# Fitting a nanobody to a papain family cysteine protease

The surface in question surrounds the cleft of a papain family cysteine protease. It is built from loops, strands and short stretches of helix, and mixes charged, polar and hydrophobic side chains. The binder is a nanobody (VHH) of 123 residues.

Target sequence: MVKIIVDLRSKFGVARDQNPRPTCMAFAASDTHAALRPAWTPLSAEWAYYHAVKRDGGQPEDGSTLASMLAAIKSDGQPVEPEWPYIQSTPINVATWVPPKPSALFFRDHEACKAGLQDLVDQLDAGVPVLITMTLSNAFYLPDTDGVVDRNEAIDPKRRHAVVAAGHGERAGKRLVLIRNSWGGGWGLNGYAWLAEDYLTPRLIEASILTTEI

Starting nanobody: QVQLQESGGGLVQAGGSLRLTCALSERTDSIIYLGWFRQPPGKEREFVASLMTTNGNTHYTDSVKGRFTISRDNAENTLYLQMNSLKTEDTAVYYCAAEDNPPYGGYSEFDYWGQGTQVTVSS

Predicted structure:
């Protein structure tokens, strides 16, 4: 059984689903942003993804970088989700993929964090969700009955994903980090899973927090 | 724009050692991955080792684990590959590579590549 030490899930609403699009960074960043606002209202992942992709000089099928996503949230802002609802399949005609005119935009600054387990724990102890990126493996798709991912598998540096660190705990003397994914509520524990320290630590790539509302 | 230049290749007897060096032309604070690849004669280029700059984590292909060590000198802006207990199967052109600001969710390739340095291991 998992012993929960920090649990920030109450800052978030229902886990969202990116569908088969390469938009994990947009969901992770948008949900991190929304979790810092006074009341949960989903923010437009489509808006964030559009602007990050444009800043990257890419196409809707390319995914997005962390740096461009953070710059987009800071400088292009985000409206609430209903103002530009997420499109479930990758846009084919990019000429028609354009943001609508929003009624309000929310902007947030950011700060890079060291991508280490103790550094995540320190932010989580302070009540701060952490936007993280990591490599995946087959075990990530199938958390166990406690929602834990802890199988040792080869590292594939090209299988990369973005999620939100939202808590930490332990099981059998092993530290765990709670993450919020964007594969819907049917994955893991209603869209969350516990990543064991020896699974997560070699797989961590980048970490950032969102900070001051602008 | 980062430019990469390998050195340290050459001819070595099986069981011997070589250290490859990769000089990077500019600051590396935006580079997330540094890595070594190799292309054996008549085969496709394959992954050897990588280092994540954000936390120092290293990864190795199974055939080199325990024999090769990737490391970095930030002050000299240099990536190393220490190759010990060399085998004839390690004969290849070795390339260093860097990935700047990787995208997530899509396909990605390393952004910058060196010209390669030949390593030949004789029996």
């Amino acid at each position: 059984m998992v012993k929960i030490i920090v649990d920030l899930r109450s800052k978030f609403g229902v886990a969202r689903d990116q569908n088969p699009r390469p938009t994990c960074m947009a969901f992770a960043a948008s949900d991190t942003h929304a979790a810092l606002r006074p009341a949960w209202t989903p923010l437009s992942a489509e808006w964030a993804y559009y602007h990050a992709v444009k800043r990257d000089g890419g196409q809707p099928e390319d995914g997005s970088t962390l740096a461009s996503m953070l710059a987009a949230i800071k400088s292009d802002g985000q409206p609430v989700e209903p103002e530009w609802p997420y499109i479930q399949s990758t846009p084919i005609n990019v000429a028609t993929w354009v943001p609508p005119k929003p009624s309000a935009l929310f902007f947030r600054d950011h700060e890079a964090c060291k991508a280490g387990l103790q550094d995540l724990v320190d932010q989580l102890d302070a009540g701060v969700p952490v936007l993280i990126t990591m490599t995946l493996s087959n075990a990530f798709y199938l958390p166990d009955t406690d929602g834990v991912v802890d199988r040792n598998e080869a590292i594939d540096p090209k299988r990369r994903h973005a999620v939100v660190a939202a808590g930490h705990g332990e099981r059998a003397g092993k530290r765990l980090v709670l993450i919020r994914n964007s594969w819907g509520g049917g994955w893991g524990l209603n869209g969350y899973a516990w990543l064991a320290e020896d699974y997560l630590t070699p797989r961590l790539i980048e970490a950032s927090i969102l900070t001051t509302e602008i | 724009q980062v430019q990469l230049q390998e050195s340290g290749g050459g001819l070595v007897q099986a069981g011997g050692s070589l250290r490859l060096t990769c000089a990077l032309s500019e600051r590396t604070d935006s580079i997330i991955y540094l890595g070594w690849f190799r292309q054996p004669p008549g085969k496709e280029r394959e992954f050897v080792a990588s280092l994540m700059t954000t936390n120092g984590n290293t990864h190795y292909t199974d055939s080199v684990k325990g024999r090769f060590t990737i490391s970095r000198d930030n002050a000299e802006n240099t990536l190393y590959l220490q190759m010990n207990s060399l085998k004839t199967e390690d004969t290849a052109v070795y390339y260093c590579a860097a990935e700047d600001n990787p995208p997530y969710g899509g396909y990605s390739e390393f952004d910058y590549w060196g010209q390669g340095t030949q390593v030949t291991v004789s029996s």

Residues are numbered sequentially along each chain, without an antibody numbering scheme. Every structure and outcome here is a computational prediction, not a measurement. The starting nanobody, which has no reliably predicted binding position, is the first running best.

## 1. Candidate E99D/P103G/Y104F

With these CDR3 swaps, predicted binding is reduced. They shorten an acid, replace a rigid proline with glycine and remove a tyrosine's hydroxyl. Neither version docks convincingly, so contacts cannot explain the difference, and the starting design stays.

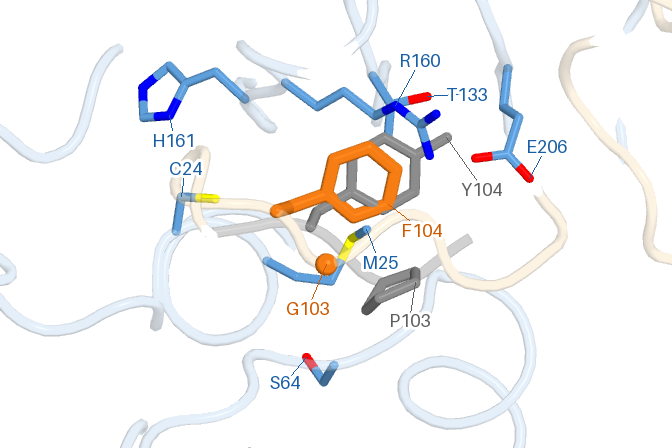
Y104F and P103G near target Met25, Ser64, Thr133 and Glu206, with old side chains gray, new ones orange and target residues blue. Throughout, dashed lines are the polar contacts of just the one model drawn; the text counts only contacts that most of the models share.

## 2. Candidate N57S/E99L/S108G

This set underperforms the starting design in silico. It shortens a polar side chain in CDR2 and removes a charge and a hydroxyl from CDR3. Again there is no dependable interface to interpret, and nothing is kept.

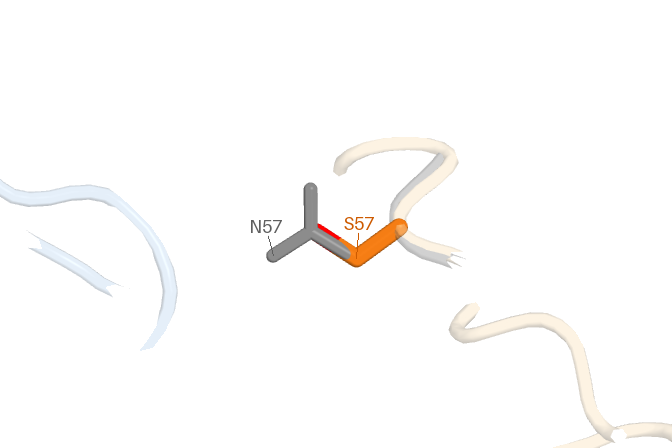
N57S, with the old binder laid onto the new pose and no target residue close enough to draw.

## 3. Candidate M52F/E99D

The calculation strongly favors this pair, and a well-defined complex appears. In CDR2, the new Phe52 rests against target Leu204 and Ile205, while Asp99 in CDR3 forms a salt bridge with target Arg160.

A rigid ring plausibly suits that hydrophobic patch better than a flexible methionine, and an acid complements the arginine. E99D gave no defined complex in candidate 1, which hints at Phe52, but the accompanying swaps differ and neither is isolated. Both enter the running best.

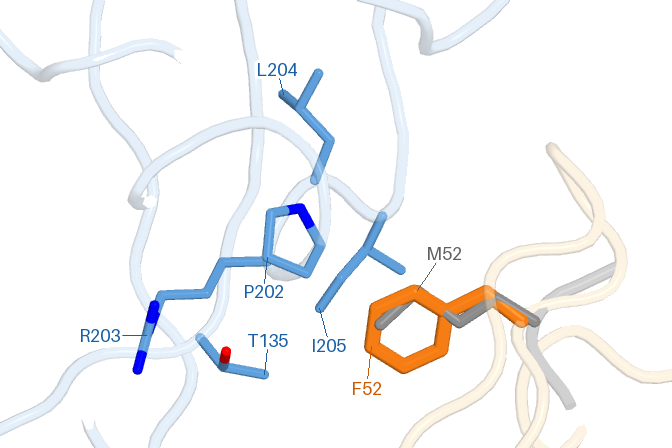
M52F beside target Thr135, Pro202, Leu204 and Ile205.

## 4. Candidate Y33A/G106S/Y107E

These swaps are predicted to stabilize the complex. Tyr33 in CDR1 lay against target Pro157 and hydrogen-bonded to its backbone; alanine only grazes Arg160. In CDR3, Ser106 trades glycine's backbone hydrogen bond with target Arg160 for a bond to the Asp62 backbone. Glu107 gives up tyrosine's packing against target Lys158 and Arg159 and sits near the like-charged Asp156.

Those local changes hardly explain a gain. Perhaps removing the large rings lets CDR2 settle, since binder Ser50, Phe52 and Asn57 gain contact with target Pro157, Thr135 and Pro202, respectively, although Ile32, Pro102 and Ser108 lose contacts. All three swaps are carried forward.

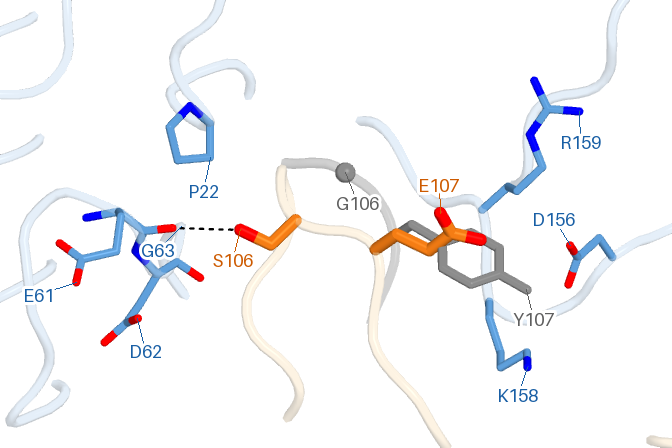
G106S and Y107E among target Asp62, Asp156, Lys158 and Arg159.

## 5. Candidate D99E/S106G/F110Y

Predicted binding is improved by this CDR3 set, which includes two reversions. Glu99 keeps the salt bridge to target Arg160 with a longer side chain. Gly106 loses the bond to the Asp62 backbone and just brushes that loop and Pro22. Tyr110 makes no lasting contact, whereas phenylalanine leaned on target Lys158.

Elsewhere, binder His59 gains packing with Pro157 and Tyr104 with Glu206. Ser50 loosens from Pro157, Phe52 leaves Leu204, and Glu109 loses its salt bridge to Lys158. The benefit may come from this rearrangement, but no single swap can claim it. This becomes the running best.

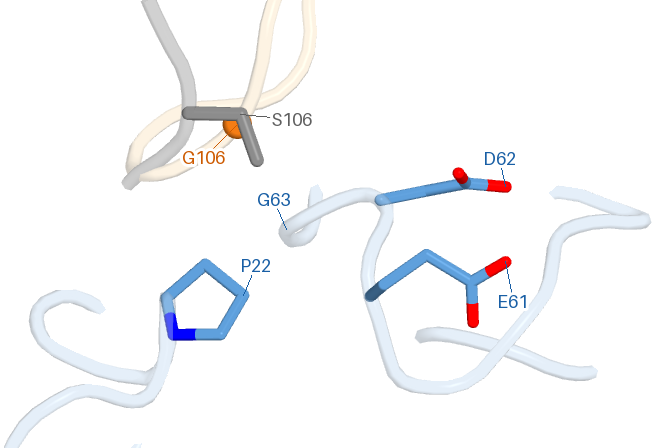
S106G next to target Pro22, Glu61, Asp62 and Gly63.

## 6. Candidate N55W/N57Y/P102S

This candidate underperforms the running best in silico by a wide margin, and its placement becomes uncertain. In CDR2, Asn55 had hydrogen-bonded to the backbone of target Ala115 and Leu204, and Asn57 to that of Thr201, Pro202 and Leu204. Pro102 in CDR3 made only glancing contact.

Small amides are well suited to exposed backbone, and bulky aromatics probably cannot reproduce that geometry. Losing the proline may also loosen CDR3. The swaps are dropped.

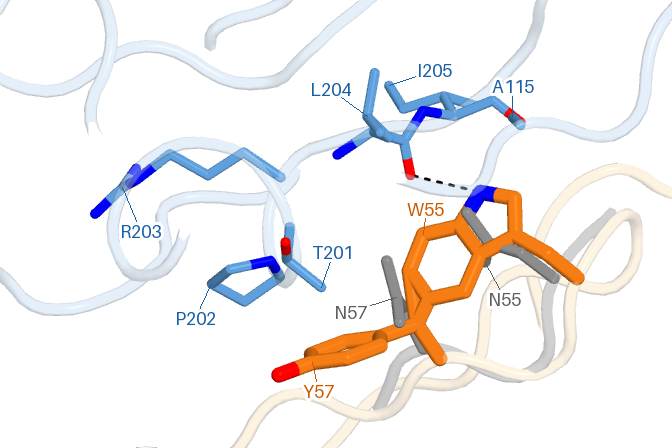
N55W and N57Y by target Ala115, Thr201, Pro202 and Leu204.

## 7. Candidate S50A/P103V

The calculation disfavors this pair. Ala50 in CDR2 loses serine's faint contact with target Pro157. In CDR3, Pro103 lay along target Gly63, Ser64 and Thr65, and valine reaches only the first two. Proline may both fit this loop and hold CDR3 in shape. Binder Ser108 gains packing and a hydrogen bond with Arg160, but the running best stands.

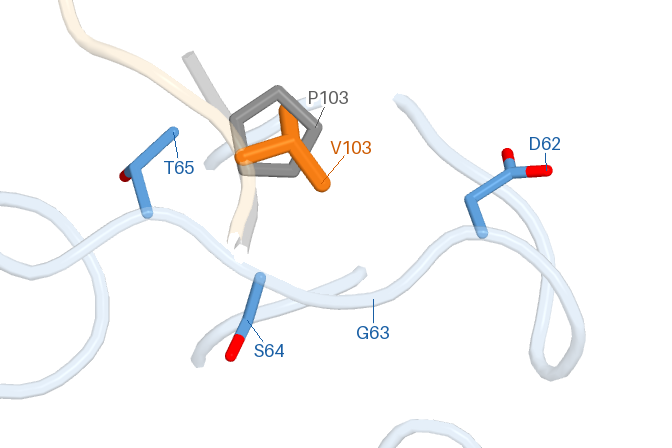
P103V against target Gly63, Ser64 and Thr65.

## 8. Candidate Y104D/S108N

These CDR3 swaps are predicted to destabilize the complex substantially. Tyr104 nestles among target Met25, Thr133, Arg160 and Glu206, hydrogen-bonding to Thr133 and Glu206 while its backbone pairs with Ser64. Aspartate keeps the backbone pairing and much of the packing, but loses the side-chain bonds and brings a negative charge close to Glu206, a likely penalty.

Asn108 touches target Lys158 without the backbone hydrogen bond that Ser108 made. Binder Asn57 also loses its bond to Pro202, and His59 its contact with Pro157. Neither swap is kept.

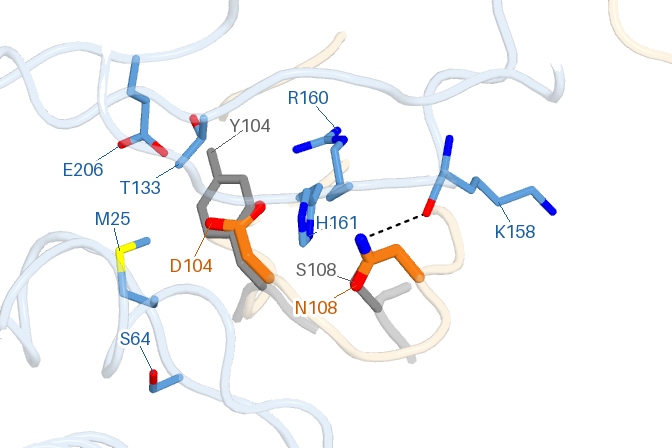
Y104D and S108N with target Met25, Thr133, Lys158, Arg160 and Glu206.

## 9. Candidate Y104W/G106S

Predicted binding is sharply reduced. Trp104 spreads further than tyrosine, reaching target Thr65, His161 and Ile205. It retains the bonds to Ser64 and Glu206 but loses the one to Thr133. Ser106 again bonds to the Asp62 backbone, and Ser108 gains contact with Arg160.

Meanwhile, binder Asn57 loses its bond to Pro202 and His59 leaves Pro157. Ser106 was tolerated in candidate 4, so I suspect the larger ring shifts the binder at the expense of CDR2. The running best is unchanged.

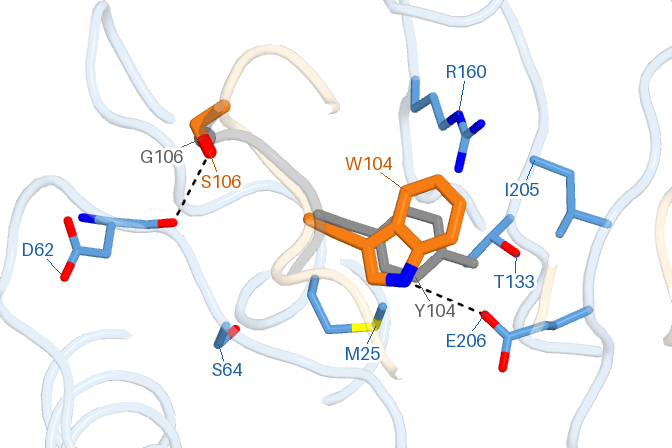
Y104W and G106S amid target Asp62, Ser64, Thr133, Ile205 and Glu206.

## 10. Candidate N101S/G106D

This CDR3 pair is heavily disfavored by the calculation and is not retained. Asn101 rested on target Thr65, which the shorter serine scarcely reaches. Asp106 makes only light contacts, including one with the acidic Glu61, and binder Glu107 now lies near target Asp156.

Ser108 gains hydrogen bonding to the Lys158 backbone, but His59 loses Pro157. Weaker packing and crowded negative charges could both contribute.

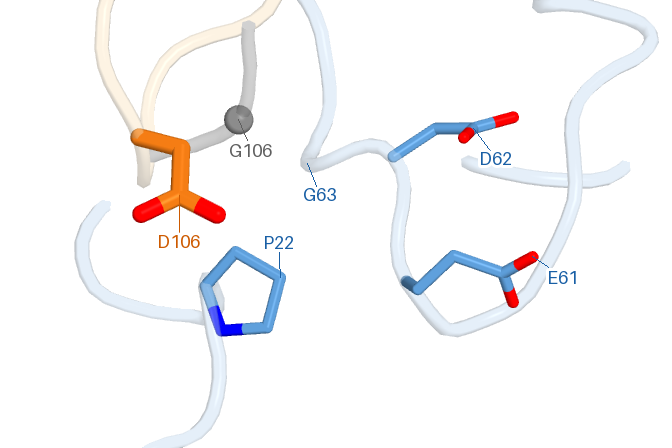
G106D near target Pro22, Glu61, Asp62 and Gly63.

## 11. Candidate F52N/T54N/S108N

In silico, these swaps badly underperform the running best, which stays. Phe52 had spanned target Thr135, Pro157 and Ile205; asparagine offers a hydrogen bond to the Ile205 backbone instead. Thr54 in CDR2 had bonded to that backbone, but Asn54 turns to the backbone of Cys113 and Ala115 and touches Lys114. Asn108 loses serine's bond to Lys158.

Binder Ile32 gains contact with Glu206, while framework Phe47 and CDR2 His59 both leave Pro157 and Asn57 loses its bond to Leu204. The new polar contacts apparently cannot replace the aromatic packing.

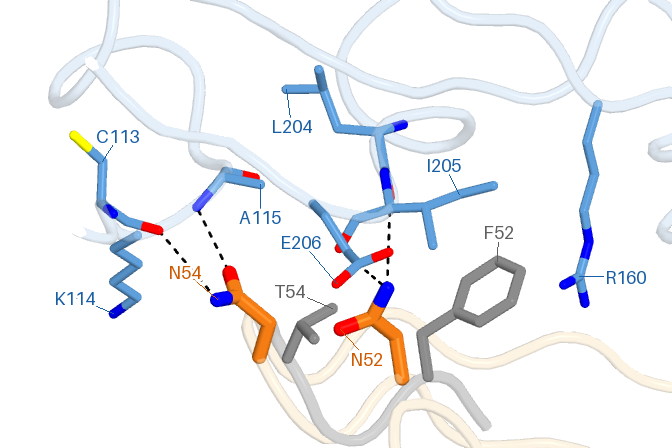
F52N and T54N beside target Cys113, Lys114, Ala115 and Ile205.

## 12. Candidate A33E/E99S/N101P

Here predicted binding is greatly reduced. Ala33 made no steady contact, and Glu33 now takes over the salt bridge to target Arg160, which Ser99 only skims. Pro101 retains little of asparagine's contact with Thr65.

Binder Ile32 and Pro102 gain packing, but Asn57 loses its bond to Leu204 and His59 slips off Pro157. Supplying the acid from CDR1 may seat the binder differently, though the new proline could also distort CDR3. The set is discarded.

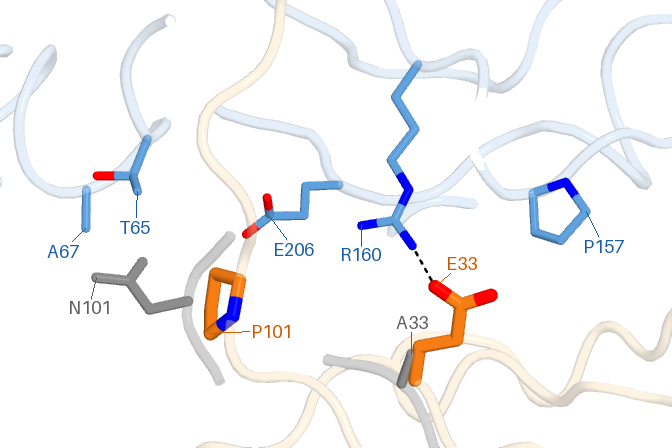
N101P and A33E with target Thr65, Pro157, Arg160 and Glu206.

## 13. Candidate S50N/F52G/S108I

The calculation strongly disfavors this combination and no longer places the binder reliably. Gly52 has no side chain to cover target Thr135, Pro157 and Ile205, which is the likeliest cause. Asn50 also adds bulk near Pro157, and Ile108 puts a branched hydrophobe where serine's backbone bonded to Lys158. None is adopted.

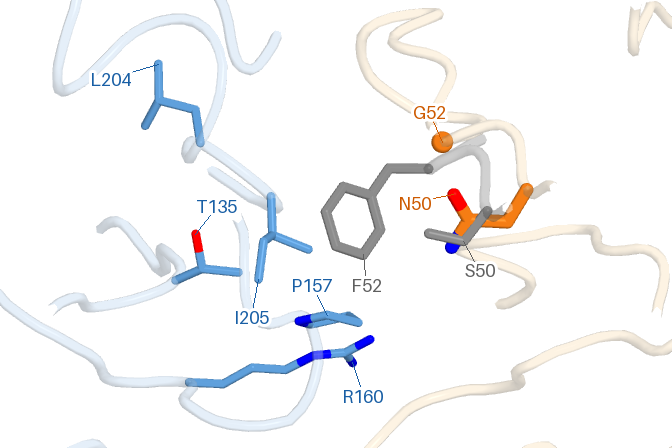
F52G and S50N near target Thr135, Pro157, Leu204 and Ile205.

## 14. Candidate S50I/N101V/Y104I

A large destabilization of the complex is predicted, with no clear docking position, so the running best holds. Each swap puts a branched hydrophobe in place of a side chain able to hydrogen-bond. Ile104 cannot make tyrosine's bonds to target Thr133 and Glu206, while Ile50 and Val101 may fit poorly against Pro157 and Thr65. Their effects cannot be separated.

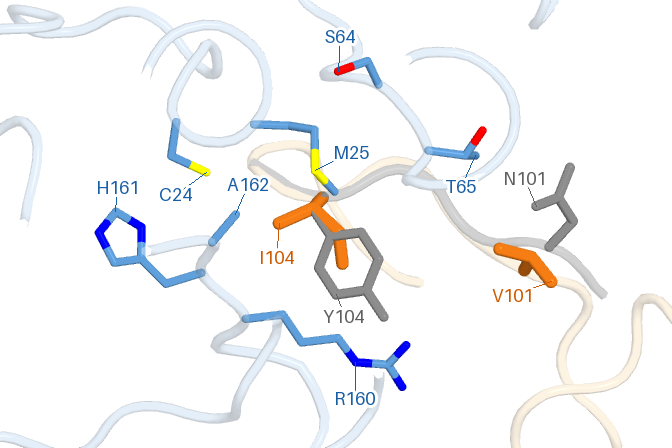
Y104I and N101V by target Met25, Ser64, Thr65 and His161.

## 15. Candidate I32Y/N55H

This pair markedly underperforms in silico, loses its defined placement and is set aside. Ile32 in CDR1 had only skirted target Arg160, Ile205 and Glu206, and tyrosine may be too large there. Histidine can hydrogen-bond, but its ring may not meet the Ala115 and Leu204 backbone as Asn55 does, echoing tryptophan in candidate 6.

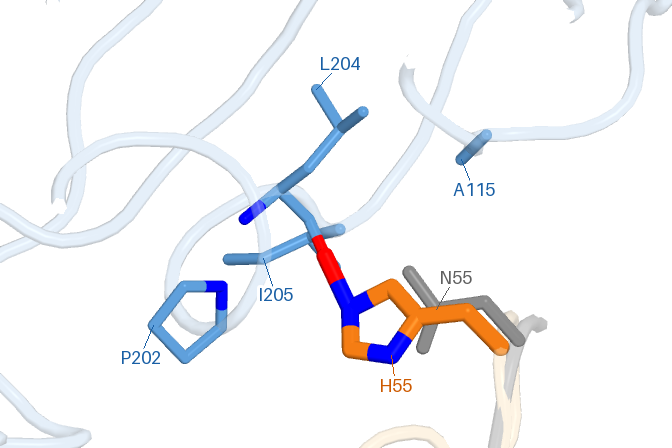
N55H next to target Ala115, Pro202, Leu204 and Ile205.

## 16. Candidate F52M/H59R/Y104L

Predicted binding is much reduced, and the docking is again unresolved. Met52 restores the starting residue in place of the phenylalanine ring. Arg59 substitutes a long, charged chain for the histidine lying against target Ile155 and Pro157. Leu104 lacks tyrosine's reach and hydroxyl. Any of these could weaken the modelled interface, and none is kept.

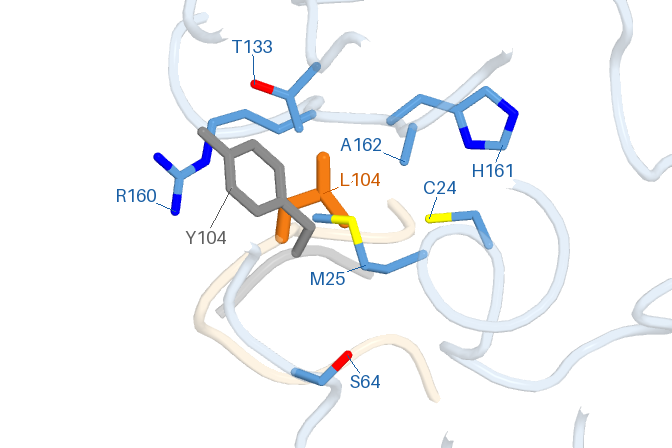
Y104L among target Met25, Ser64, Thr133, Arg160 and His161.

## What the predictions favor on this target

The overall best is candidate 5, which carries Y33A/M52F/Y107E/F110Y relative to the start. It far outperforms the starting nanobody in silico and has a confidently predicted interface.

Final nanobody: QVQLQESGGGLVQAGGSLRLTCALSERTDSIIALGWFRQPPGKEREFVASLFTTNGNTHYTDSVKGRFTISRDNAENTLYLQMNSLKTEDTAVYYCAAEDNPPYGGESEYDYWGQGTQVTVSS

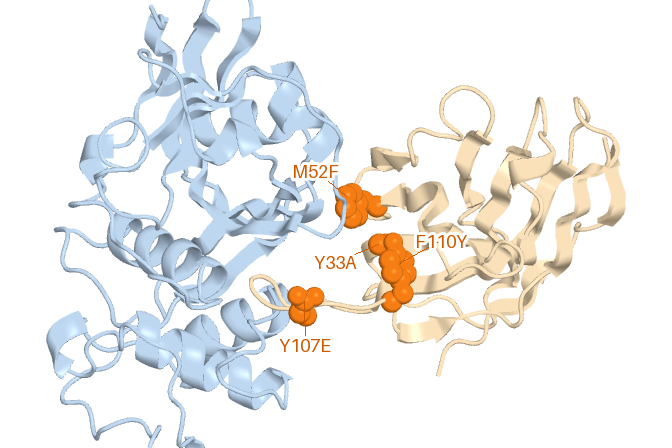
The whole final complex, with the target pale blue, the binder pale orange and side chains that differ from the start as orange spheres.

Around CDR2, the predictions favor flat rings on hydrophobic surface and small polar groups on exposed backbone. Binder Phe52 covers target Thr135, Pro157 and Ile205, with Phe47 and His59 also enclosing Pro157. Thr54, Asn55 and Asn57 hydrogen-bond to the backbone of target Ala115, Thr201, Pro202, Leu204 and Ile205.

In CDR3, they favor an acid at 99 facing target Arg160, Asn101 and Pro103 along the Gly63–Thr65 loop, and Ser108 bonding through its backbone to Lys158. Tyrosine suits position 104, where its ring packs against Met25 and Arg160, its hydroxyl reaches Thr133 and Glu206, and its backbone pairs with Ser64.

The calculations argue against removing the ring at 52, putting rings at 55 or 57, replacing Tyr104, or adding an acid at 106. Because swaps always came in groups, these preferences are inferences. New salt bridges and broader local packing did not ensure better predicted binding, especially when CDR2 lost its hold on Pro157 and the target backbone.